# Designing a minibinder for a DUF192 domain-containing protein

The target, from a Candidatus Woesearchaeota archaeon: MAMKNITRKSKLAECAVMCTSPLQKARGLIFRRRIKDEAYLFIFEKEAYVPLHMLFVFFPIDVLYLDGRKKVVEMKECFAPFAFYQPQKKARYVIELPAGTVKISRTRIGDAISF

The starting binder: RNALEELARKLTLEEKIALMEKMGVKVYLEEKDGEQVFQFEKDGKKISPEEALEIFVEALEDYLEEREQ

Structure prediction before any mutation:
């Protein structure tokens, strides 16, 4: 399932990997494999603050925080290896993307995302 | 073997930190350039993220061996 920025008419990923459990962040990443053409999609039943960590992740990623209308409310571009990020806004969806995807897709706050 | 990757994916952040502590590694956050970044210390000295990963892999292997018995 492709993930797209409807507002910018751009592609974010060739397919989305659905992550529904509370423990997904370091999967496959511990062994330094970069994300290619995939998005990791985290779905929450209610809007919440979703802190993220990059423990044992050796490459940066881009992160999108979406509200319940699938609109971008917060972004963390080039989220650094081994970093921790506390978002300032609640999200219903969190999307992890290859680093640089936000820039290439021209994604901005308020854009609508389909998946 | 894929068992290590699967185990690492199942563990929470807190469980990963606990495994590192069993191996004598202190894990903590330090602010660098406006970001909070994990740091590792062993025997009172900072170690590299690469060294910390090697120790983490050893901890995972020990964990799996205990469960296979």
């Amino acid at each position: 399932m492709a993930m797209k920025n409807i507002t910018r008419k751009s592609k974010l990923a060739e397919c989305a990997v659905m992550c529904t459990s509370p423990l997904q962040k370091a999967r496959g990443l511990i062994f330094r494999r970069r994300i290619k053409d995939e998005a990791y999609l985290f779905i929450f039943e209610k809007e919440a603050y979703v802190p993220l960590h990059m423990l044992f992740v050796f490459f940066p990623i881009d992160v999108l925080y979406l509200d319940g209308r699938k609109k971008v409310v917060e972004m963390k571009e080039c989220f650094a290896p081994f970093a921790f990020y506390q978002p300032q806004k609640k999200a219903r969806y969190v999307i992890e993307l290859p680093a640089g995807t936000v820039k290439i897709s021209r994604t901005r706050i308020g854009d609508a995302i389909s998946f | 073997r894929n068992a290590l990757e699967e185990l690492a994916r199942k563990l929470t952040l807190e469980e990963k930190i606990a495994l590192m502590e069993k191996m004598g590694v202190k894990v903590y956050l330090e602010e660098k350039d406006g970001e909070q970044v994990f740091q590792f210390e062993k025997d009172g000295k900072k170690i590299s993220p690469e060294e910390a990963l090697e120790i983490f892999v050893e901890a995972l292997e020990d964990y799996l061996e205990e469960r296979e018995q």

All structures and outcomes here are computed, with each change judged from a predicted interface and nothing measured.

## Glu5Trp/Ala8Met/Val37Gly

What does Glu5Trp/Ala8Met/Val37Gly do, given that these binder residues touch the target's Phe31, Ile30 and Phe82, respectively?

The variant is predicted to bind worse and is dropped. It has no reliable modelled position. Crowding at the first helix or a strand loosened by glycine could be responsible.

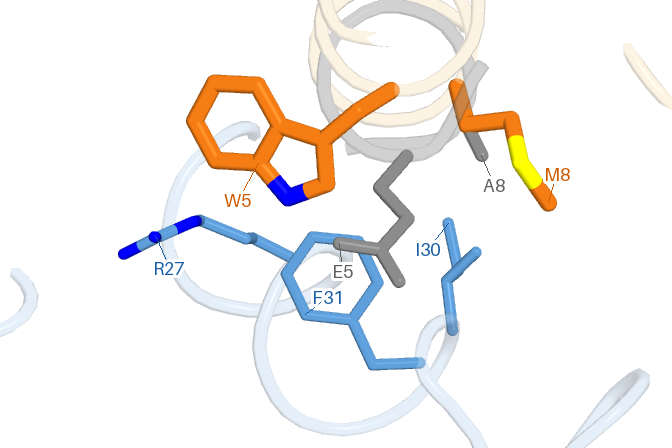
Glu5Trp/Ala8Met near Arg27, Ile30 and Phe31, with old side chains gray, new ones orange and target residues blue. The close-ups each come from a single predicted structure, whose polar contacts are dashed; the text goes by what most predictions agree on, which may be fewer bonds.

## Pro49His

Binder Pro49, in the third helix, rests against target Phe82. How does histidine fare there?

Predicted binding improves, and Pro49His enters the working design. Histidine keeps Phe82 and also reaches target Phe58, its flat ring probably suiting these aromatic neighbors.

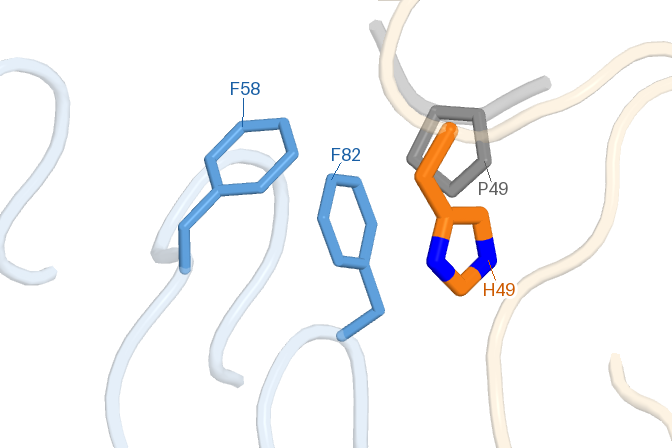
Pro49His with target Phe58 and Phe82.

## Phe40His

What if binder Phe40, which meets the target's Leu55, Phe56 and Phe82 from the second strand, becomes histidine?

Predicted binding is about the same, so phenylalanine stays. Histidine holds only Phe82, suggesting that the other contacts are dispensable here.

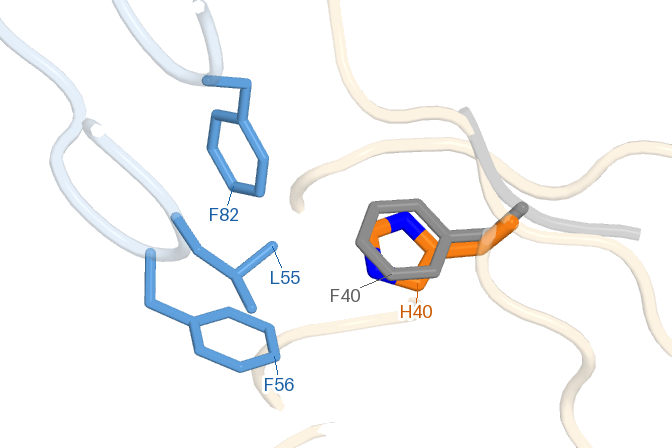
Phe40His with target Leu55, Phe56 and Phe82.

## Phe40Trp

And tryptophan in place of Phe40, against that same hydrophobic patch?

This variant is predicted to bind far worse and cannot be placed on the target with confidence. The double ring may be too bulky for a space that accepts phenylalanine or histidine.

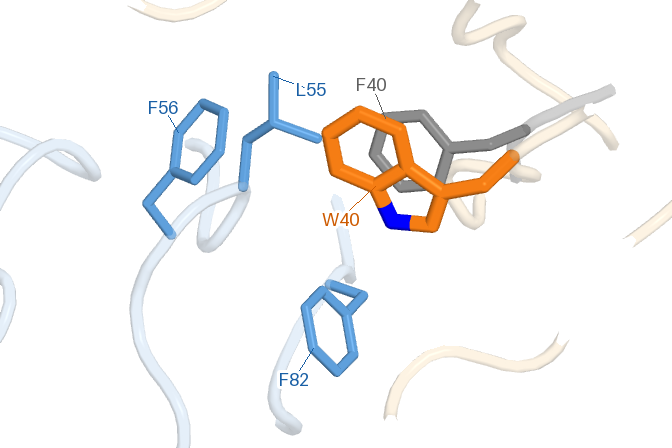
Phe40Trp with target Leu55, Phe56 and Phe82.

## Leu53Ile

From the third helix, binder Leu53 contacts the target's Phe31, Phe56 and Phe58. What does its isomer isoleucine do?

It is predicted to bind worse. Ile53 trades Phe31 for Phe82, and binder His49 and Glu50 lose Phe58. Branching near the backbone may shift the helix, a cost that gains elsewhere do not offset.

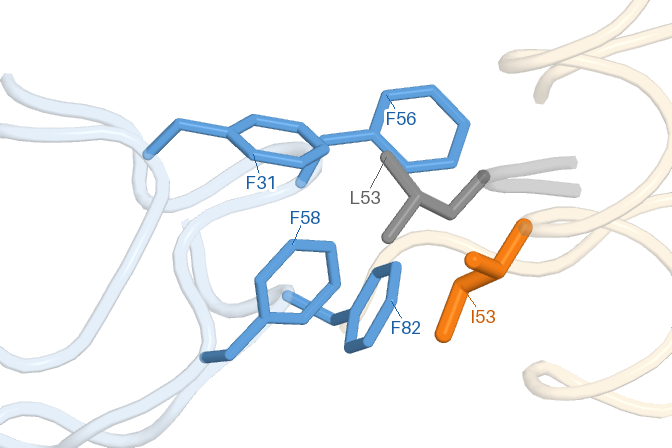
Leu53Ile with target Phe31, Phe56, Phe58 and Phe82.

## Leu29Tyr

Binder Leu29, on the first strand, only grazes target Phe84. What comes of tyrosine here?

Predicted binding worsens, and leucine stays. Tyrosine does lie against Phe84, so the contacts leave the decline unexplained.

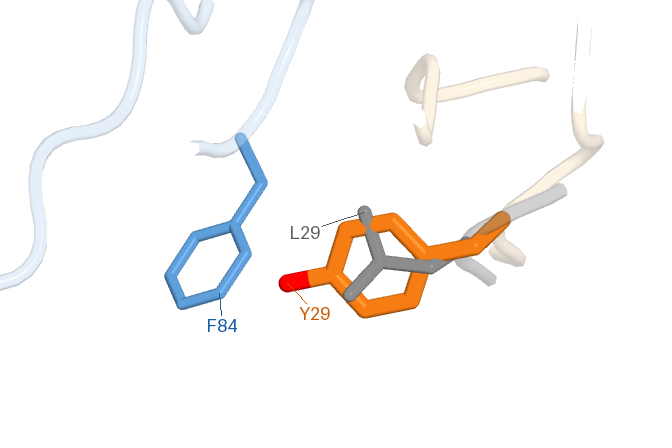
Leu29Tyr with target Phe84.

## Glu5Arg/Ala8Glu/Phe38Ala

How does Glu5Arg/Ala8Glu/Phe38Ala fare? Binder Glu5 touches target Phe31, and Ala8 touches Ile30 and Phe31. Binder Phe38 contacts target His53, Leu55 and Phe82, also pairing with Phe82 through a backbone hydrogen bond.

The prediction is for far worse binding, with no dependable arrangement of the complex. Removing the ring and putting a charge against hydrophobic residues are both plausible causes, but cannot be separated.

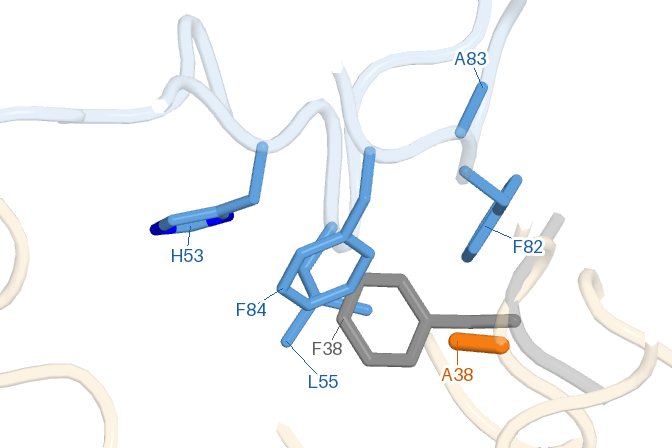
Phe38Ala with target His53, Leu55, Phe82 and Phe84.

## Leu29Val

What happens when binder Leu29, with its light touch on target Phe84, shrinks to valine?

The variant is predicted to bind far worse. Valine makes no lasting target contact, though so small a loss hardly explains the drop. Since tyrosine also fares worse, leucine's shape may matter to the binder's own packing.

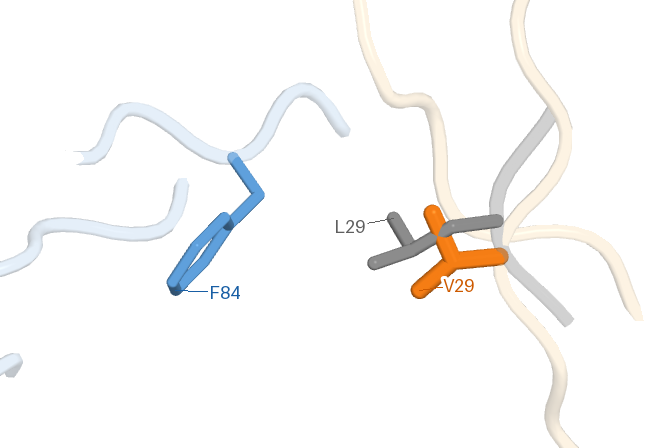
Leu29Val with target Phe84.

## Phe56Ile

The binder's Phe56, in the third helix, sits against the target's Ile30 and Phe56. How does isoleucine compare?

Binding is predicted to be far worse. Isoleucine keeps target Phe56 but swaps Ile30 for Phe58. Binder Phe40 loses target Phe56, while His49 and Glu50 lose Phe58. Despite some new contacts elsewhere, the ring seems necessary to seat this hydrophobic cluster.

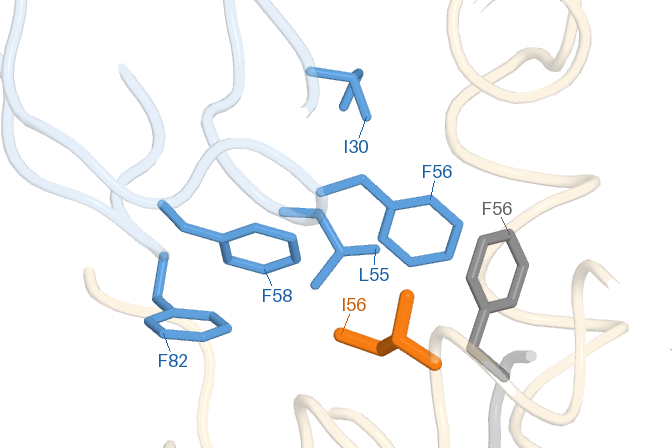
Binder Phe56Ile with target Ile30, Phe56 and Phe58.

## Glu35Gln

Binder Glu35, on the second strand, forms a salt bridge with target Lys76. What follows from making it glutamine?

The variant is predicted to bind better and becomes the working design. Gln35 lies against target Lys76 and Ala80 and hydrogen-bonds to the backbone of Cys78 and Ala80. Unlike a carboxylate, its amide can donate hydrogen bonds, which probably outweighs the lost salt bridge.

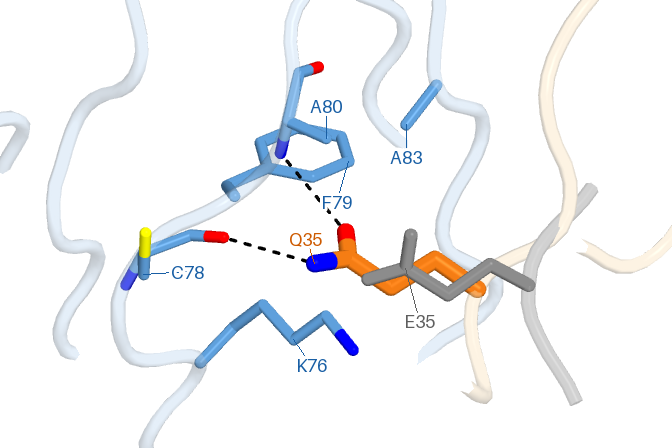
Glu35Gln with target Lys76, Cys78 and Ala80.

## Lys10Ser/Leu53Met/Glu66Arg

What about Lys10Ser/Leu53Met/Glu66Arg? Binder Leu53 now touches target Phe56 and Phe58, while Lys10 and Glu66 have no stable target contact.

Predicted binding holds level, and the changes are left behind. Met53 adds target Phe31, binder His49 loses Phe58, and Ser10 and Arg66 stay clear. Flexible methionine may fit where isoleucine does not.

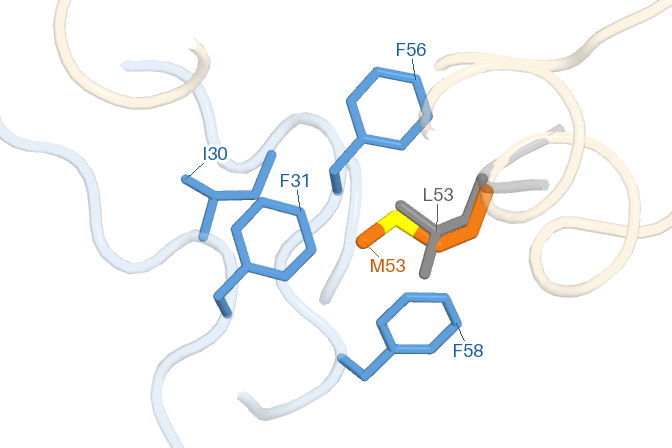
Leu53Met with target Phe31, Phe56 and Phe58.

## Gln35Asn

Binder Gln35 reaches target Lys76 and the backbone of Cys78 and Ala80. What does the shorter asparagine do?

It is predicted to bind worse, so glutamine remains. Asn35 hydrogen-bonds to Lys76 but loses the backbone bonds, presumably because its amide falls short of the loop.

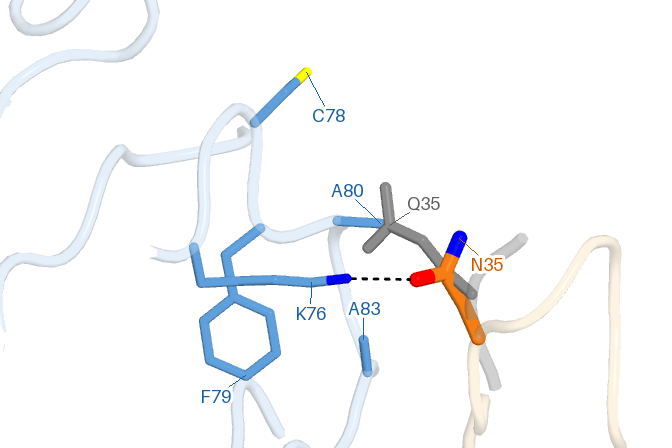
Gln35Asn with target Lys76, Cys78 and Ala80.

## Leu4Val

Binder Leu4, in the first helix, has no persistent target contact. What is the effect of valine?

Predicted binding is essentially unchanged, and leucine is kept. Valine also stays off the target, and new contacts from binder Ala8 to Ile30 and Arg9 to Arg27 bring no evident benefit.

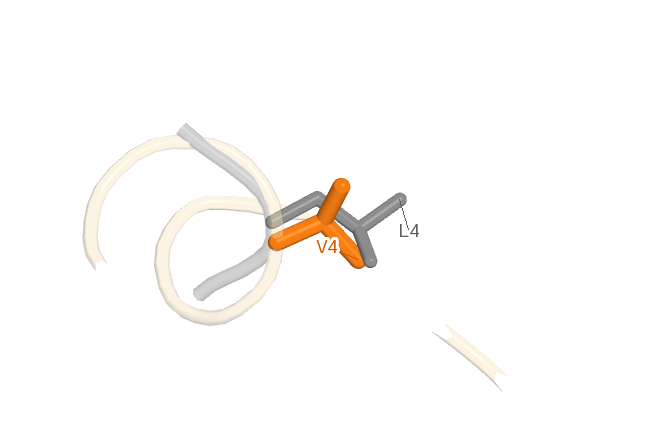
Leu4Val, with no target residue close enough to draw.

## Lys10Ser/Leu13Ala/Leu53Met

Where does Lys10Ser/Leu13Ala/Leu53Met lead? Binder Lys10 is off the interface, Leu13 touches target His53, and Leu53 meets target Phe56 and Phe58.

The variant is predicted to bind about equally well and is not adopted. Ser10 brushes target Gln24, and Met53 again adds Phe31. Ala13 still touches His53, so a large side chain appears unnecessary there.

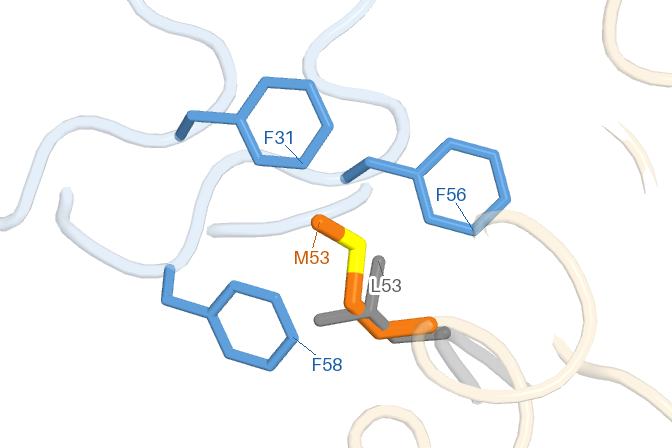
Leu53Met with target Phe31, Phe56 and Phe58.

## Glu66Arg

What does Glu66Arg do alone, at a site in the binder's third helix with no regular target contact?

Predicted binding stays much as it was, and glutamate remains. Arginine finds no target partner either, which likely explains why the charge matters little.

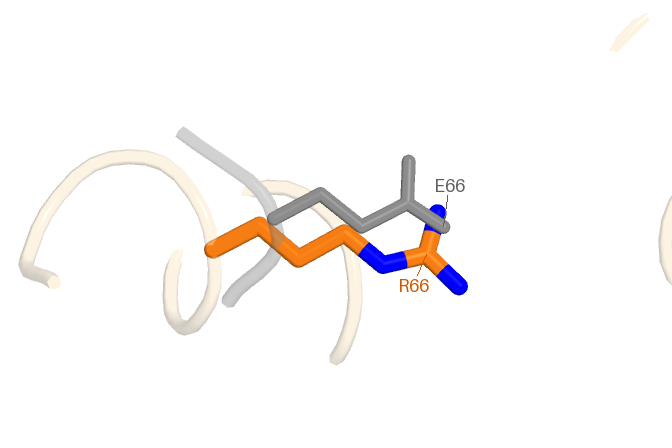
Glu66Arg, with no target residue within drawing range.

## Phe38Ile

Binder Phe38 now contacts target Leu55, Phe82 and Phe84, with its backbone bond to Phe82. How does isoleucine fare?

This change is predicted to make binding far worse. The backbone bond and the Leu55 and Phe82 contacts survive, but Phe84 is lost. Strand pairing apparently needs the support of a broad ring.

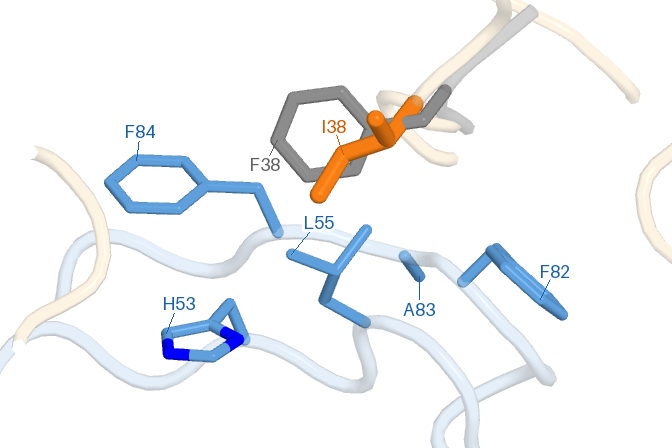
Phe38Ile with target Leu55, Phe82 and Phe84.

## Leu13Ala/Lys16Met/Lys32Glu

What results from Leu13Ala/Lys16Met/Lys32Glu? In the binder's second helix, Leu13 touches target His53 and Lys16 touches Leu55, while Lys32, on the first strand, makes no consistent contact.

The variant is predicted to bind better, and all three changes are kept. Ala13 retains His53, Glu32 stays clear, and Met16 spans target Ile30, His53, Leu55 and Phe56. Binder Ala8, Leu53 and Leu60 gain target Phe31. An uncharged chain plausibly suits this hydrophobic patch, though no variant isolates its effect.

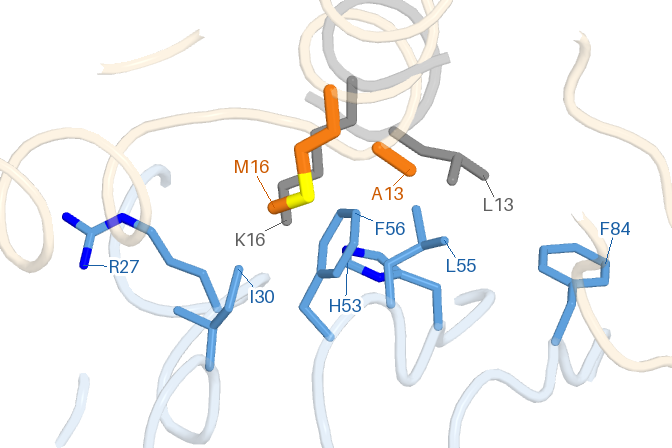
Leu13Ala/Lys16Met with target Ile30, His53, Leu55 and Phe56.

## The final design

The best design carries Leu13Ala/Lys16Met/Lys32Glu/Glu35Gln/Pro49His. It has a confidently modelled interface and is predicted to bind far better than the start.

Its sequence: RNALEELARKLTAEEMIALMEKMGVKVYLEEEDGQQVFQFEKDGKKISHEEALEIFVEALEDYLEEREQ

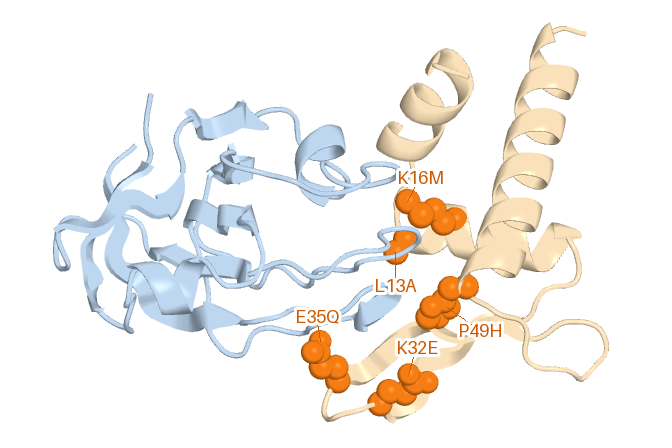
The final complex, target pale blue and binder pale orange, with changed side chains as orange spheres.

## What does this target want from a binder?

The predictions favor covering the target's hydrophobic Ile30, Phe31, Leu55, Phe56, Phe58, Phe82 and Phe84, with the backbone of binder residues 36 and 38 paired to Phe84 and Phe82.

On the binder, they favor phenylalanine at 38 and 56, leucine at 29, histidine at 49, and glutamine at 35 to reach the target's loop backbone. Position 40 accepts phenylalanine or histidine, and 53 takes leucine or, apparently, methionine. Methionine at 16 with alanine at 13 and glutamate at 32 is favored as a set, while the changes tried at 4 and 66 matter little.

They argue against isoleucine at 38, 53 or 56, tryptophan at 40, valine or tyrosine at 29, and shortening glutamine at 35. Extra contacts alone do not ensure better predicted binding.